Client: The target is the thioesterase putative domain-containing protein from Gammaproteobacteria.

Target sequence: MNGQQQQRLQAFSQQAITAIPLLQSMDVRFTAFSDYSLRVDMPLAPNINDKNTGFGGSIVALATTAGWAMLQLLMQGLSRDYQVLIVESHIRYLAPVTANCYALASVTESAMCAFYKMLNQRGSGRMTIQTGIEQDGRQLAVFTGTYKVTQRLPG

Starting nanobody sequence: DVQLVESGGGLVQPGGSLRLSCVASGFTFSDSHIGWVRQAPGKGLEWVSAILPEGLKVYADSVEGRFAISRDNAKNTLYLQMNRLKPEDTAVYYCAKEYFFDEETGEVSVDIAGQGTQVTVSS

Structure prediction before any mutation:
Amino acid sequence: MNGQQQQRLQAFSQQAITAIPLLQSMDVRFTAFSDYSLRVDMPLAPNINDKNTGFGGSIVALATTAGWAMLQLLMQGLSRDYQVLIVESHIRYLAPVTANCYALASVTESAMCAFYKMLNQRGSGRMTIQTGIEQDGRQLAVFTGTYKVTQRLPG
Amino acid sequence: DVQLVESGGGLVQPGGSLRLSCVASGFTFSDSHIGWVRQAPGKGLEWVSAILPEGLKVYADSVEGRFAISRDNAKNTLYLQMNRLKPEDTAVYYCAKEYFFDEETGEVSVDIAGQGTQVTVSS
């Protein structure tokens, strides 16, 4: 990730945290974006449950955000305004989160090709993104989110 | 001012090849989603292909496998290699930095900055 991409990610991060107060309360950080992959870090402390492990609500919010943000970042490279909304999700918790964690959202290049083709041909598309929640390189939850991307008509 | 100058069109027989060029100025070429649209006689604009800043290339179903898009950021030039041309590829080809999809008509709307280049595929 070069310096321009780092500045772009930092600007996006500030806008997202300002616009979505929950992300501010969770103290999430957008730490790496390259190709079709995004990492979002979440500290444990503000996101604990009553047993001092990761709160399941924060974990699903983190995973939802990672896929959403990856698509938002990809759409910013286009001249048109696009809306990104999650329309369906599934999460499986594999083990408790006991330290700072991160979400890693990624898609294949072929999935991105199919998605961009649909956007260019129909003005809208759907993308299903698998997002892993990891701590110290171990996967502690698996999330799948389906996002709808729609084009806004020019004004 | 955004300027896009298309070239490389011509008359070719079915099965032939052409390479289109688009020289761009007035914007940061390497950061742009840029591509090709075409307009056949009496028809609306049709999206053909695009290349994203990160290098991902996408094609309309009608040209996939036959056309290849590329860019040379040092020369601010976009290319379209067109192989196995068919009569239905006959159109004026434009490169475009910005284009819009009209949900009501299903047509591509583009802010045309150049004259385009004519491609005619005929026996």
């Amino acid at each position: 990730m070069n310096g321009q991409q780092q500045q772009r990610l930092q600007a996006f991060s500030q806008q997202a945290i300002t616009a979505i107060p929950l992300l501010q309360s969770m103290d999430v950080r957008f730490t790496a974006f390259s190709d079709y992959s995004l990492r979002v870090d979440m500290p444990l402390a503000p996101n604990i449950n009553d047993k001092n492990t990761g709160f399941g609500g924060s974990i699903v919010a983190l995973a939802t955000t990672a896929g959403w943000a990856m698509l938002q970042l990809l759409m910013q490279g286009l001249s048109r305004d696009y809306q990104v909304l999650i329309v369906e999700s599934h999460i499986r918790y594999l083990a408790p989160v006991t330290a700072n964690c991160y979400a890693l959202a990624s898609v294949t290049e072929s999935a991105m090709c199919a998605f961009y083709k649909m956007l260019n041909q129909r003005g809208s598309g759907r993308m299903t993104i698998q997002t892993g929640i990891e701590q110290d390189g171990r996967q502690l939850a698996v999330f799948t989110g389906t996002y709808k991307v729609t084009q806004r008509l020019p004004g | 001012d955004v300027q896009l100058v298309e070239s490389g069109g011509g008359l070719v027989q079915p099965g032939g090849s052409l390479r289109l060029s688009c020289v761009a100025s007035g914007f940061t070429f390497s950061d742009s989603h840029i591509g090709w649209v075409r307009q056949a006689p009496g028809k609306g604009l049709e999206w053909v292909s695009a290349i994203l800043p990160e290098g991902l290339k996408v094609y309309a179903d009608s040209v996939e496998g036959r056309f290849a898009i590329s860019r040379d950021n040092a020369k601010n030039t976009l290319y379209l290699q067109m192989n196995r041309l068919k009569p239905e590829d006959t159109a004026v080809y434009y490169c475009a930095k910005e284009y819009f999809f009209d949900e009501e008509t299903g047509e591509v709307s583009v802010d045309i900055a150049g004259q385009g280049t004519q491609v005619t595929v005929s026996s």

Consultant: The structures are predictions, and every change in binding is computed from them rather than measured.

Client: What does Y99F do to the nanobody?

Consultant: It ranks lower than the start. The binder's Y99 rests against target N120 and hydrogen bonds to it. Phenylalanine keeps the ring without the hydroxyl, but this candidate has no reliable predicted placement, so the cause is uncertain.

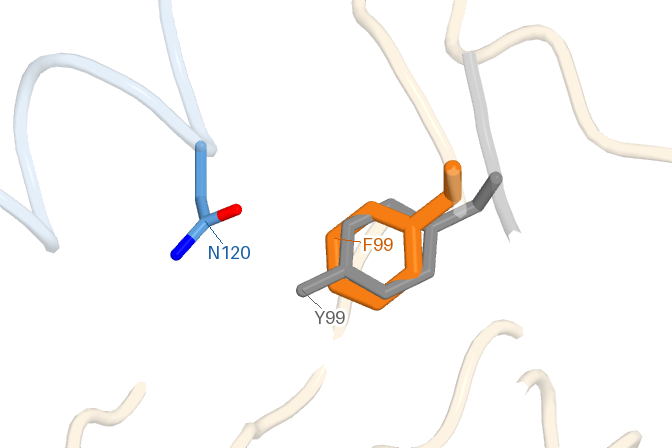
Y99F beside target N120, with the old side chain gray, the new one orange and the target's residues blue. Each close-up shows one of several predicted models, with close polar atoms joined by dashes; the discussion ignores those that don't recur across predictions.

Client: And Y99L?

Consultant: Predicted affinity is essentially unchanged, so the start remains the best design so far. Leucine gives up target N120, but its backbone hydrogen bonds to target Q151, and binder E98 gains a hydrogen bond to target S79. These may compensate, so the N120 bond does not appear essential.

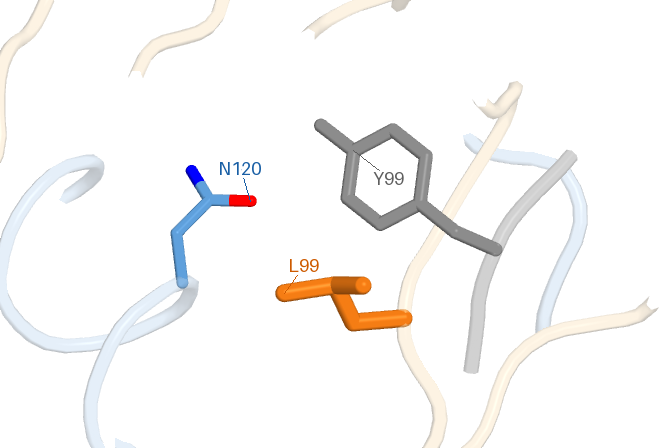
Y99L beside target N120.

Client: What about F100E?

Consultant: It is a far poorer predicted binder. The binder's F100 lies against target R80 and P154, whereas the glutamate candidate cannot be placed with confidence. Glutamate might seem a natural partner for arginine, but this loop surface probably favors a broad, nonpolar ring.

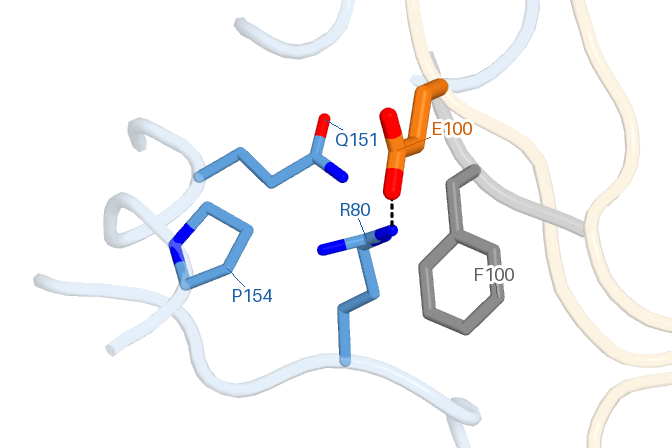
F100E with target R80, Q151 and P154.

Client: How does V58T fare?

Consultant: It ranks far lower. The binder's V58 sits against C113 and Y116 on a target helix, and with threonine no dependable complex emerges. The two side chains are similar in shape, which suggests that a hydroxyl in place of a methyl is costly on this nonpolar patch.

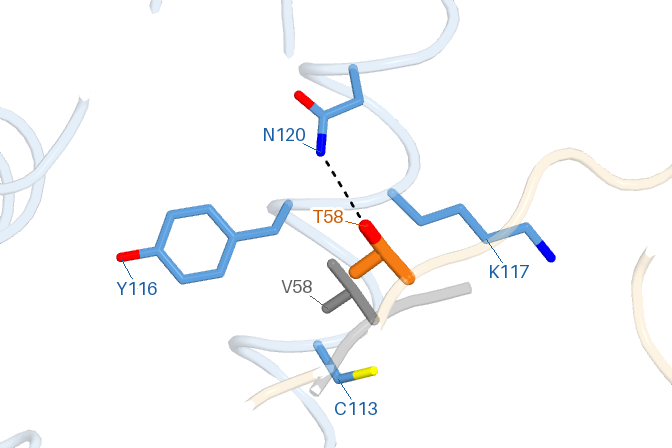
V58T with target C113, Y116, K117 and N120.

Client: What happens with L52T?

Consultant: Predicted affinity increases, making this the best design so far. Threonine touches target Y116 just as leucine does, and binder H33 now reaches that ring too. The shorter side chain may leave room for the histidine to settle against it.

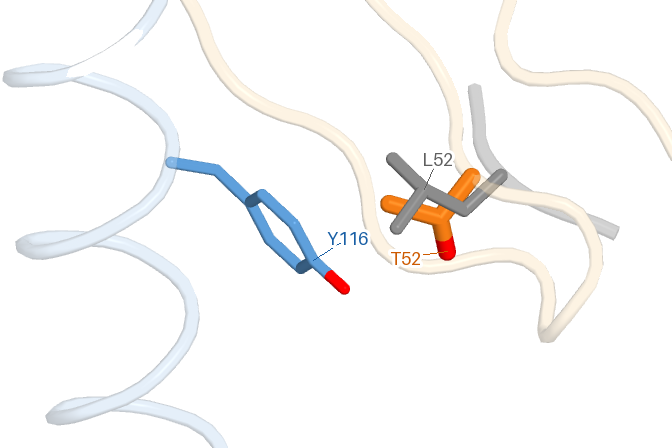
L52T beside target Y116.

Client: With T52 carried forward, what does H33V do?

Consultant: The predicted effect is strongly negative. In the best design so far, binder H33 contacts target G77, L78 and Y116, and shares a backbone hydrogen bond with G77. The valine candidate has no trustworthy pose; a short, branched side chain may be unable to span those residues.

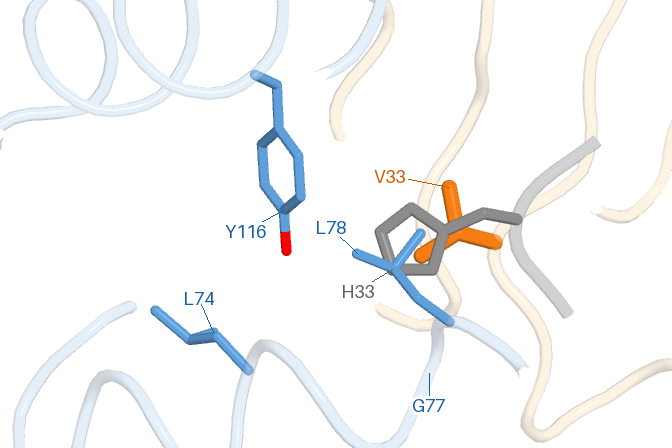
H33V with target L74, G77, L78 and Y116.

Client: And H33S?

Consultant: It is far inferior by the score. Again the placement is uncertain, leaving no clear counterpart to histidine's contacts with target G77, L78 and Y116. Since polar serine and nonpolar valine both fare badly, the ring's size and shape probably matter.

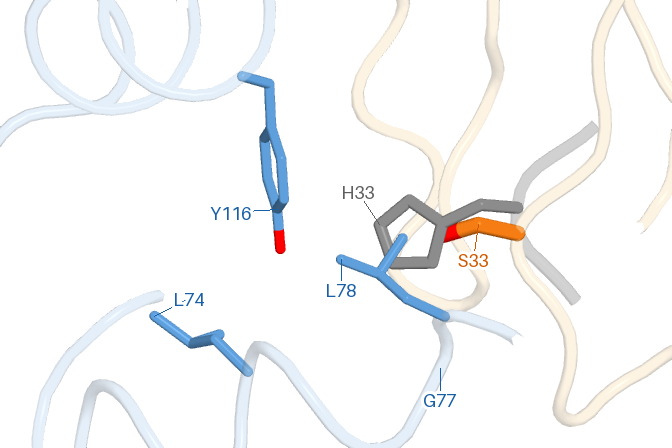
H33S with target L74, G77, L78 and Y116.

Client: What is the effect of E98L?

Consultant: Predicted affinity decreases sharply. The binder's E98 leans on S79 in a target loop, and the leucine candidate finds no convincing position. A polar side chain may suit the serine better, though that contact alone does not explain so large a drop.

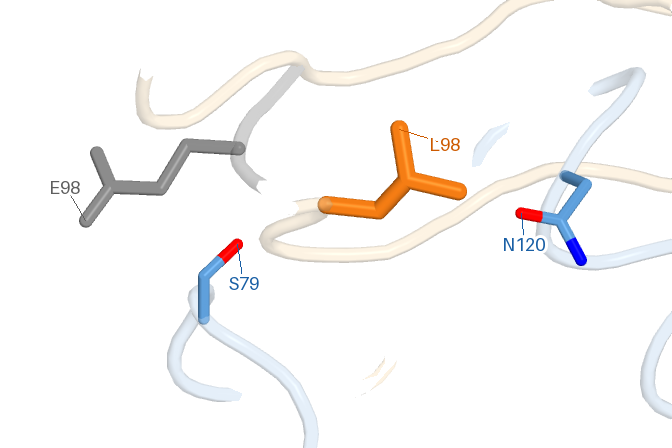
E98L laid onto the earlier design's pose, with target S79 and N120.

Client: How about E54F?

Consultant: It ranks higher and becomes the best design so far. Glutamate only grazes target Y36, while phenylalanine nestles among target D35, Y36, L74 and M112. Covering this largely hydrophobic patch, and perhaps removing a negative charge near D35, seems to outweigh binder V58 losing touch with target Y116.

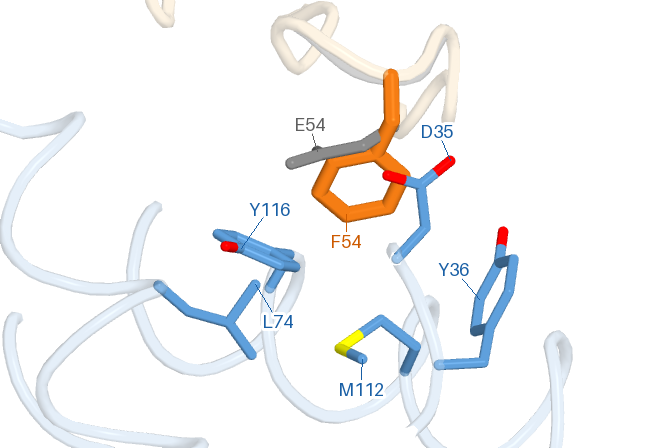
E54F with target D35, Y36, L74, M112 and Y116.

Client: Keeping F54, what does V108Y do?

Consultant: The predicted effect is neutral, and the mutation is not kept. The binder's V108 has no consistent contact with the target, while tyrosine hydrogen bonds to the backbone of target N120. Such a bond may merely replace one with water, bringing little net gain.

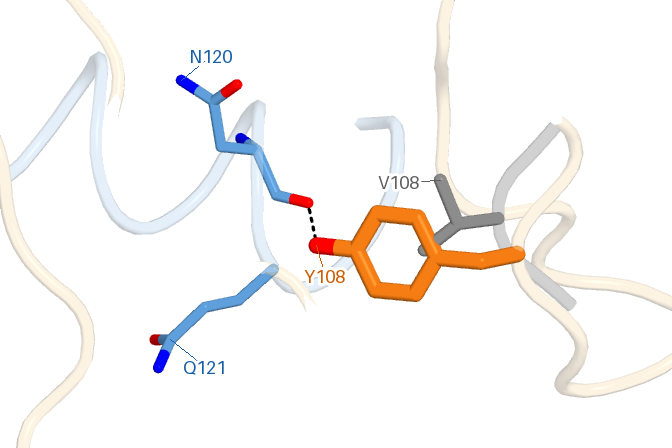
V108Y with target N120 and Q121.

Client: What about F54N?

Consultant: This candidate is a poorer predicted binder. Asparagine only brushes target Y36 and gives up the ring's contacts with D35, L74 and M112. Binder H33 gains hydrogen bonds to target Y116 and the Q76 backbone, and binder A50 meets Y116, but these apparently cannot replace the hydrophobic packing.

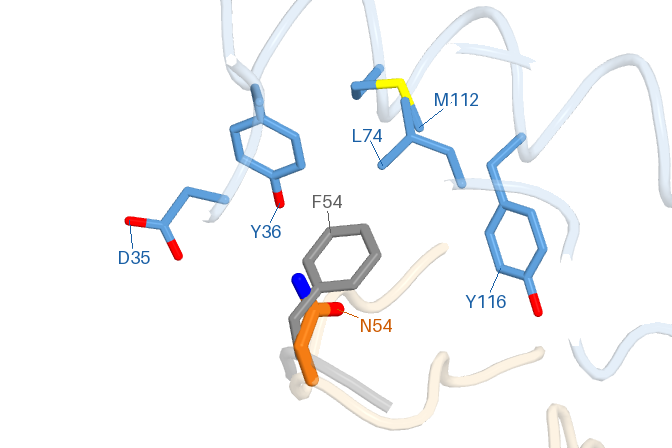
F54N with target D35, Y36, L74, M112 and Y116.

Client: How does E103V compare?

Consultant: It is superior by the score and is now the best design so far. Glutamate skims target R122, G123 and S124, whereas valine fits against target G123 and Q151 and makes a backbone hydrogen bond to Q151. A compact, uncharged residue plausibly lets the binder loop lie closer.

Elsewhere, binder D61 and Y99 gain backbone hydrogen bonds to target Q121 and S79, respectively. Binder E104 also meets target L153, while binder F100 loses contact with Q151.

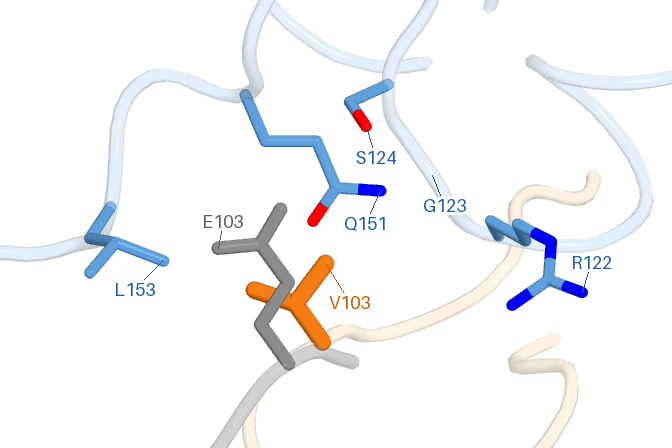
E103V with target R122, G123, S124, Q151 and L153.

Client: With V103 in place, what does V58A do?

Consultant: Predicted affinity decreases. In this background, binder V58 contacts target C113 and Y116; alanine touches Y116 and K117 instead. Binder F54 also loses target Y36, M112 and Y116, although binder H33 gains hydrogen bonds to Y116 and the backbones of target L74 and Q76. Valine's bulk may help keep the wider hydrophobic patch aligned.

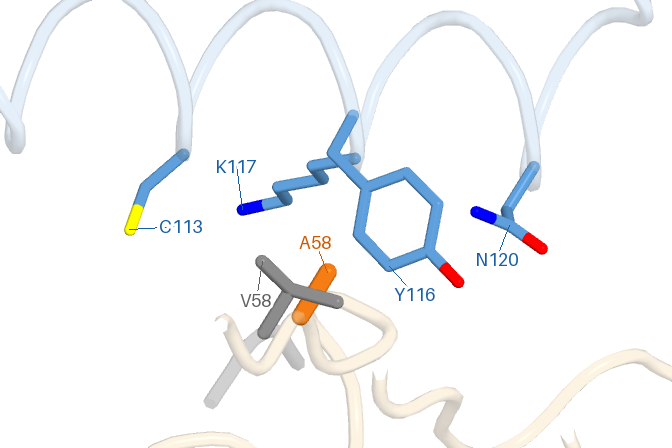
V58A with target C113, Y116, K117 and N120.

Client: And H33A?

Consultant: It ranks far lower. Alanine keeps target L78 and forms a backbone hydrogen bond with target G77, but loses histidine's contact with Y116. Binder F54 shifts from target D35, Y36 and M112 to target R8 and F33. This suggests that the histidine ring helps seat other parts of the binder.

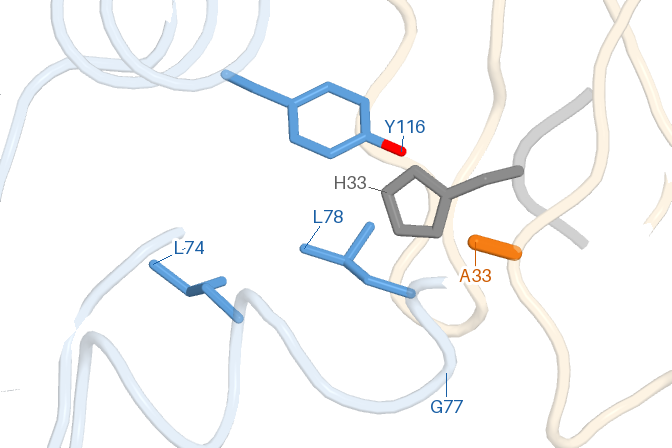
H33A with target L74, G77, L78 and Y116.

Client: What happens with Y99H?

Consultant: The predicted effect is negative. Histidine still touches target N120, now hydrogen bonding to its backbone, but lacks the backbone bond that Y99 makes to target S79. Binder E98 gains hydrogen bonds to S79, and binder V58 reaches target K117. However, binder D61 loses its bond to target Q121, and binder F101 and V103 both leave target G123. Those wider losses may account for the decline.

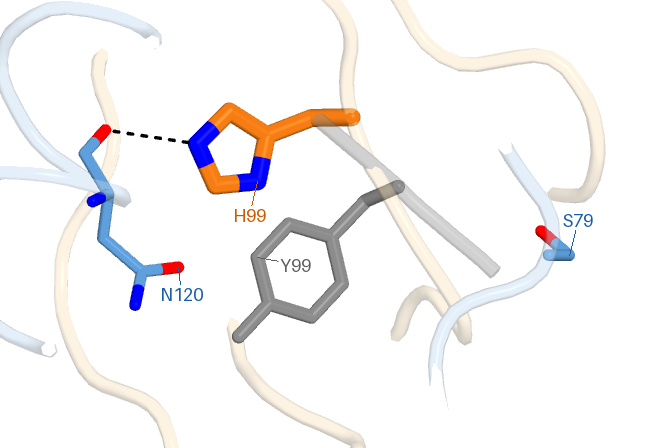
Y99H with target S79 and N120.

Client: Which design is best overall?

Consultant: The one carrying L52T, E54F and E103V. It ranks far higher than the start, and its interface is predicted with confidence.

Final sequence: DVQLVESGGGLVQPGGSLRLSCVASGFTFSDSHIGWVRQAPGKGLEWVSAITPFGLKVYADSVEGRFAISRDNAKNTLYLQMNRLKPEDTAVYYCAKEYFFDVETGEVSVDIAGQGTQVTVSS

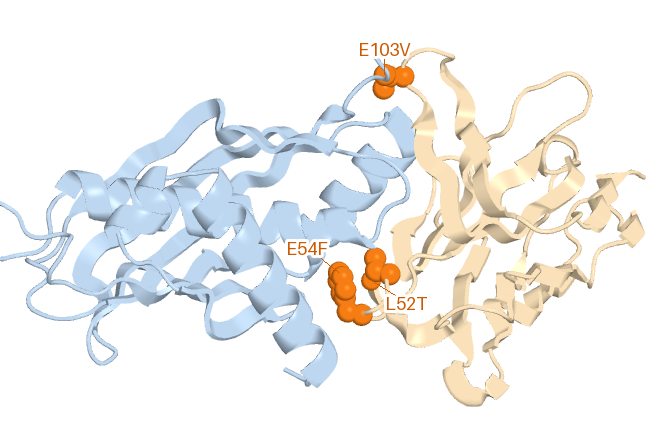
The whole final complex, with the target pale blue, the binder pale orange and the side chains changed by L52T, E54F and E103V as orange spheres.

Client: So what does this target want from a binder?

Consultant: The predictions favor nonpolar cover for the target helix bearing M112, C113 and Y116. On the binder, that means an aromatic ring at 54, which also reaches target Y36 and L74, and valine at 58, with L56 between them. Threonine is preferred to leucine at 52, and histidine at 33 bridges target L78 and Y116.

Along the target's loops and strand residue Q151, the predictions favor glutamate at binder position 98, tyrosine at 99, phenylalanine at 100 and compact valine at 103. Leucine at 99 is comparable in the starting design. Binder W47 and F101 add packing, and binder D61 and E64 form salt bridges with target K117, though no candidate tests these or L56.

The changes to avoid in the binder are smaller residues at 33, polar ones at 54, a polar or smaller one at 58, leucine at 98, phenylalanine or histidine at 99, and glutamate at 100 or 103. Extra hydrogen bonds alone do not reliably raise predicted affinity, especially when they come at the expense of close hydrophobic packing.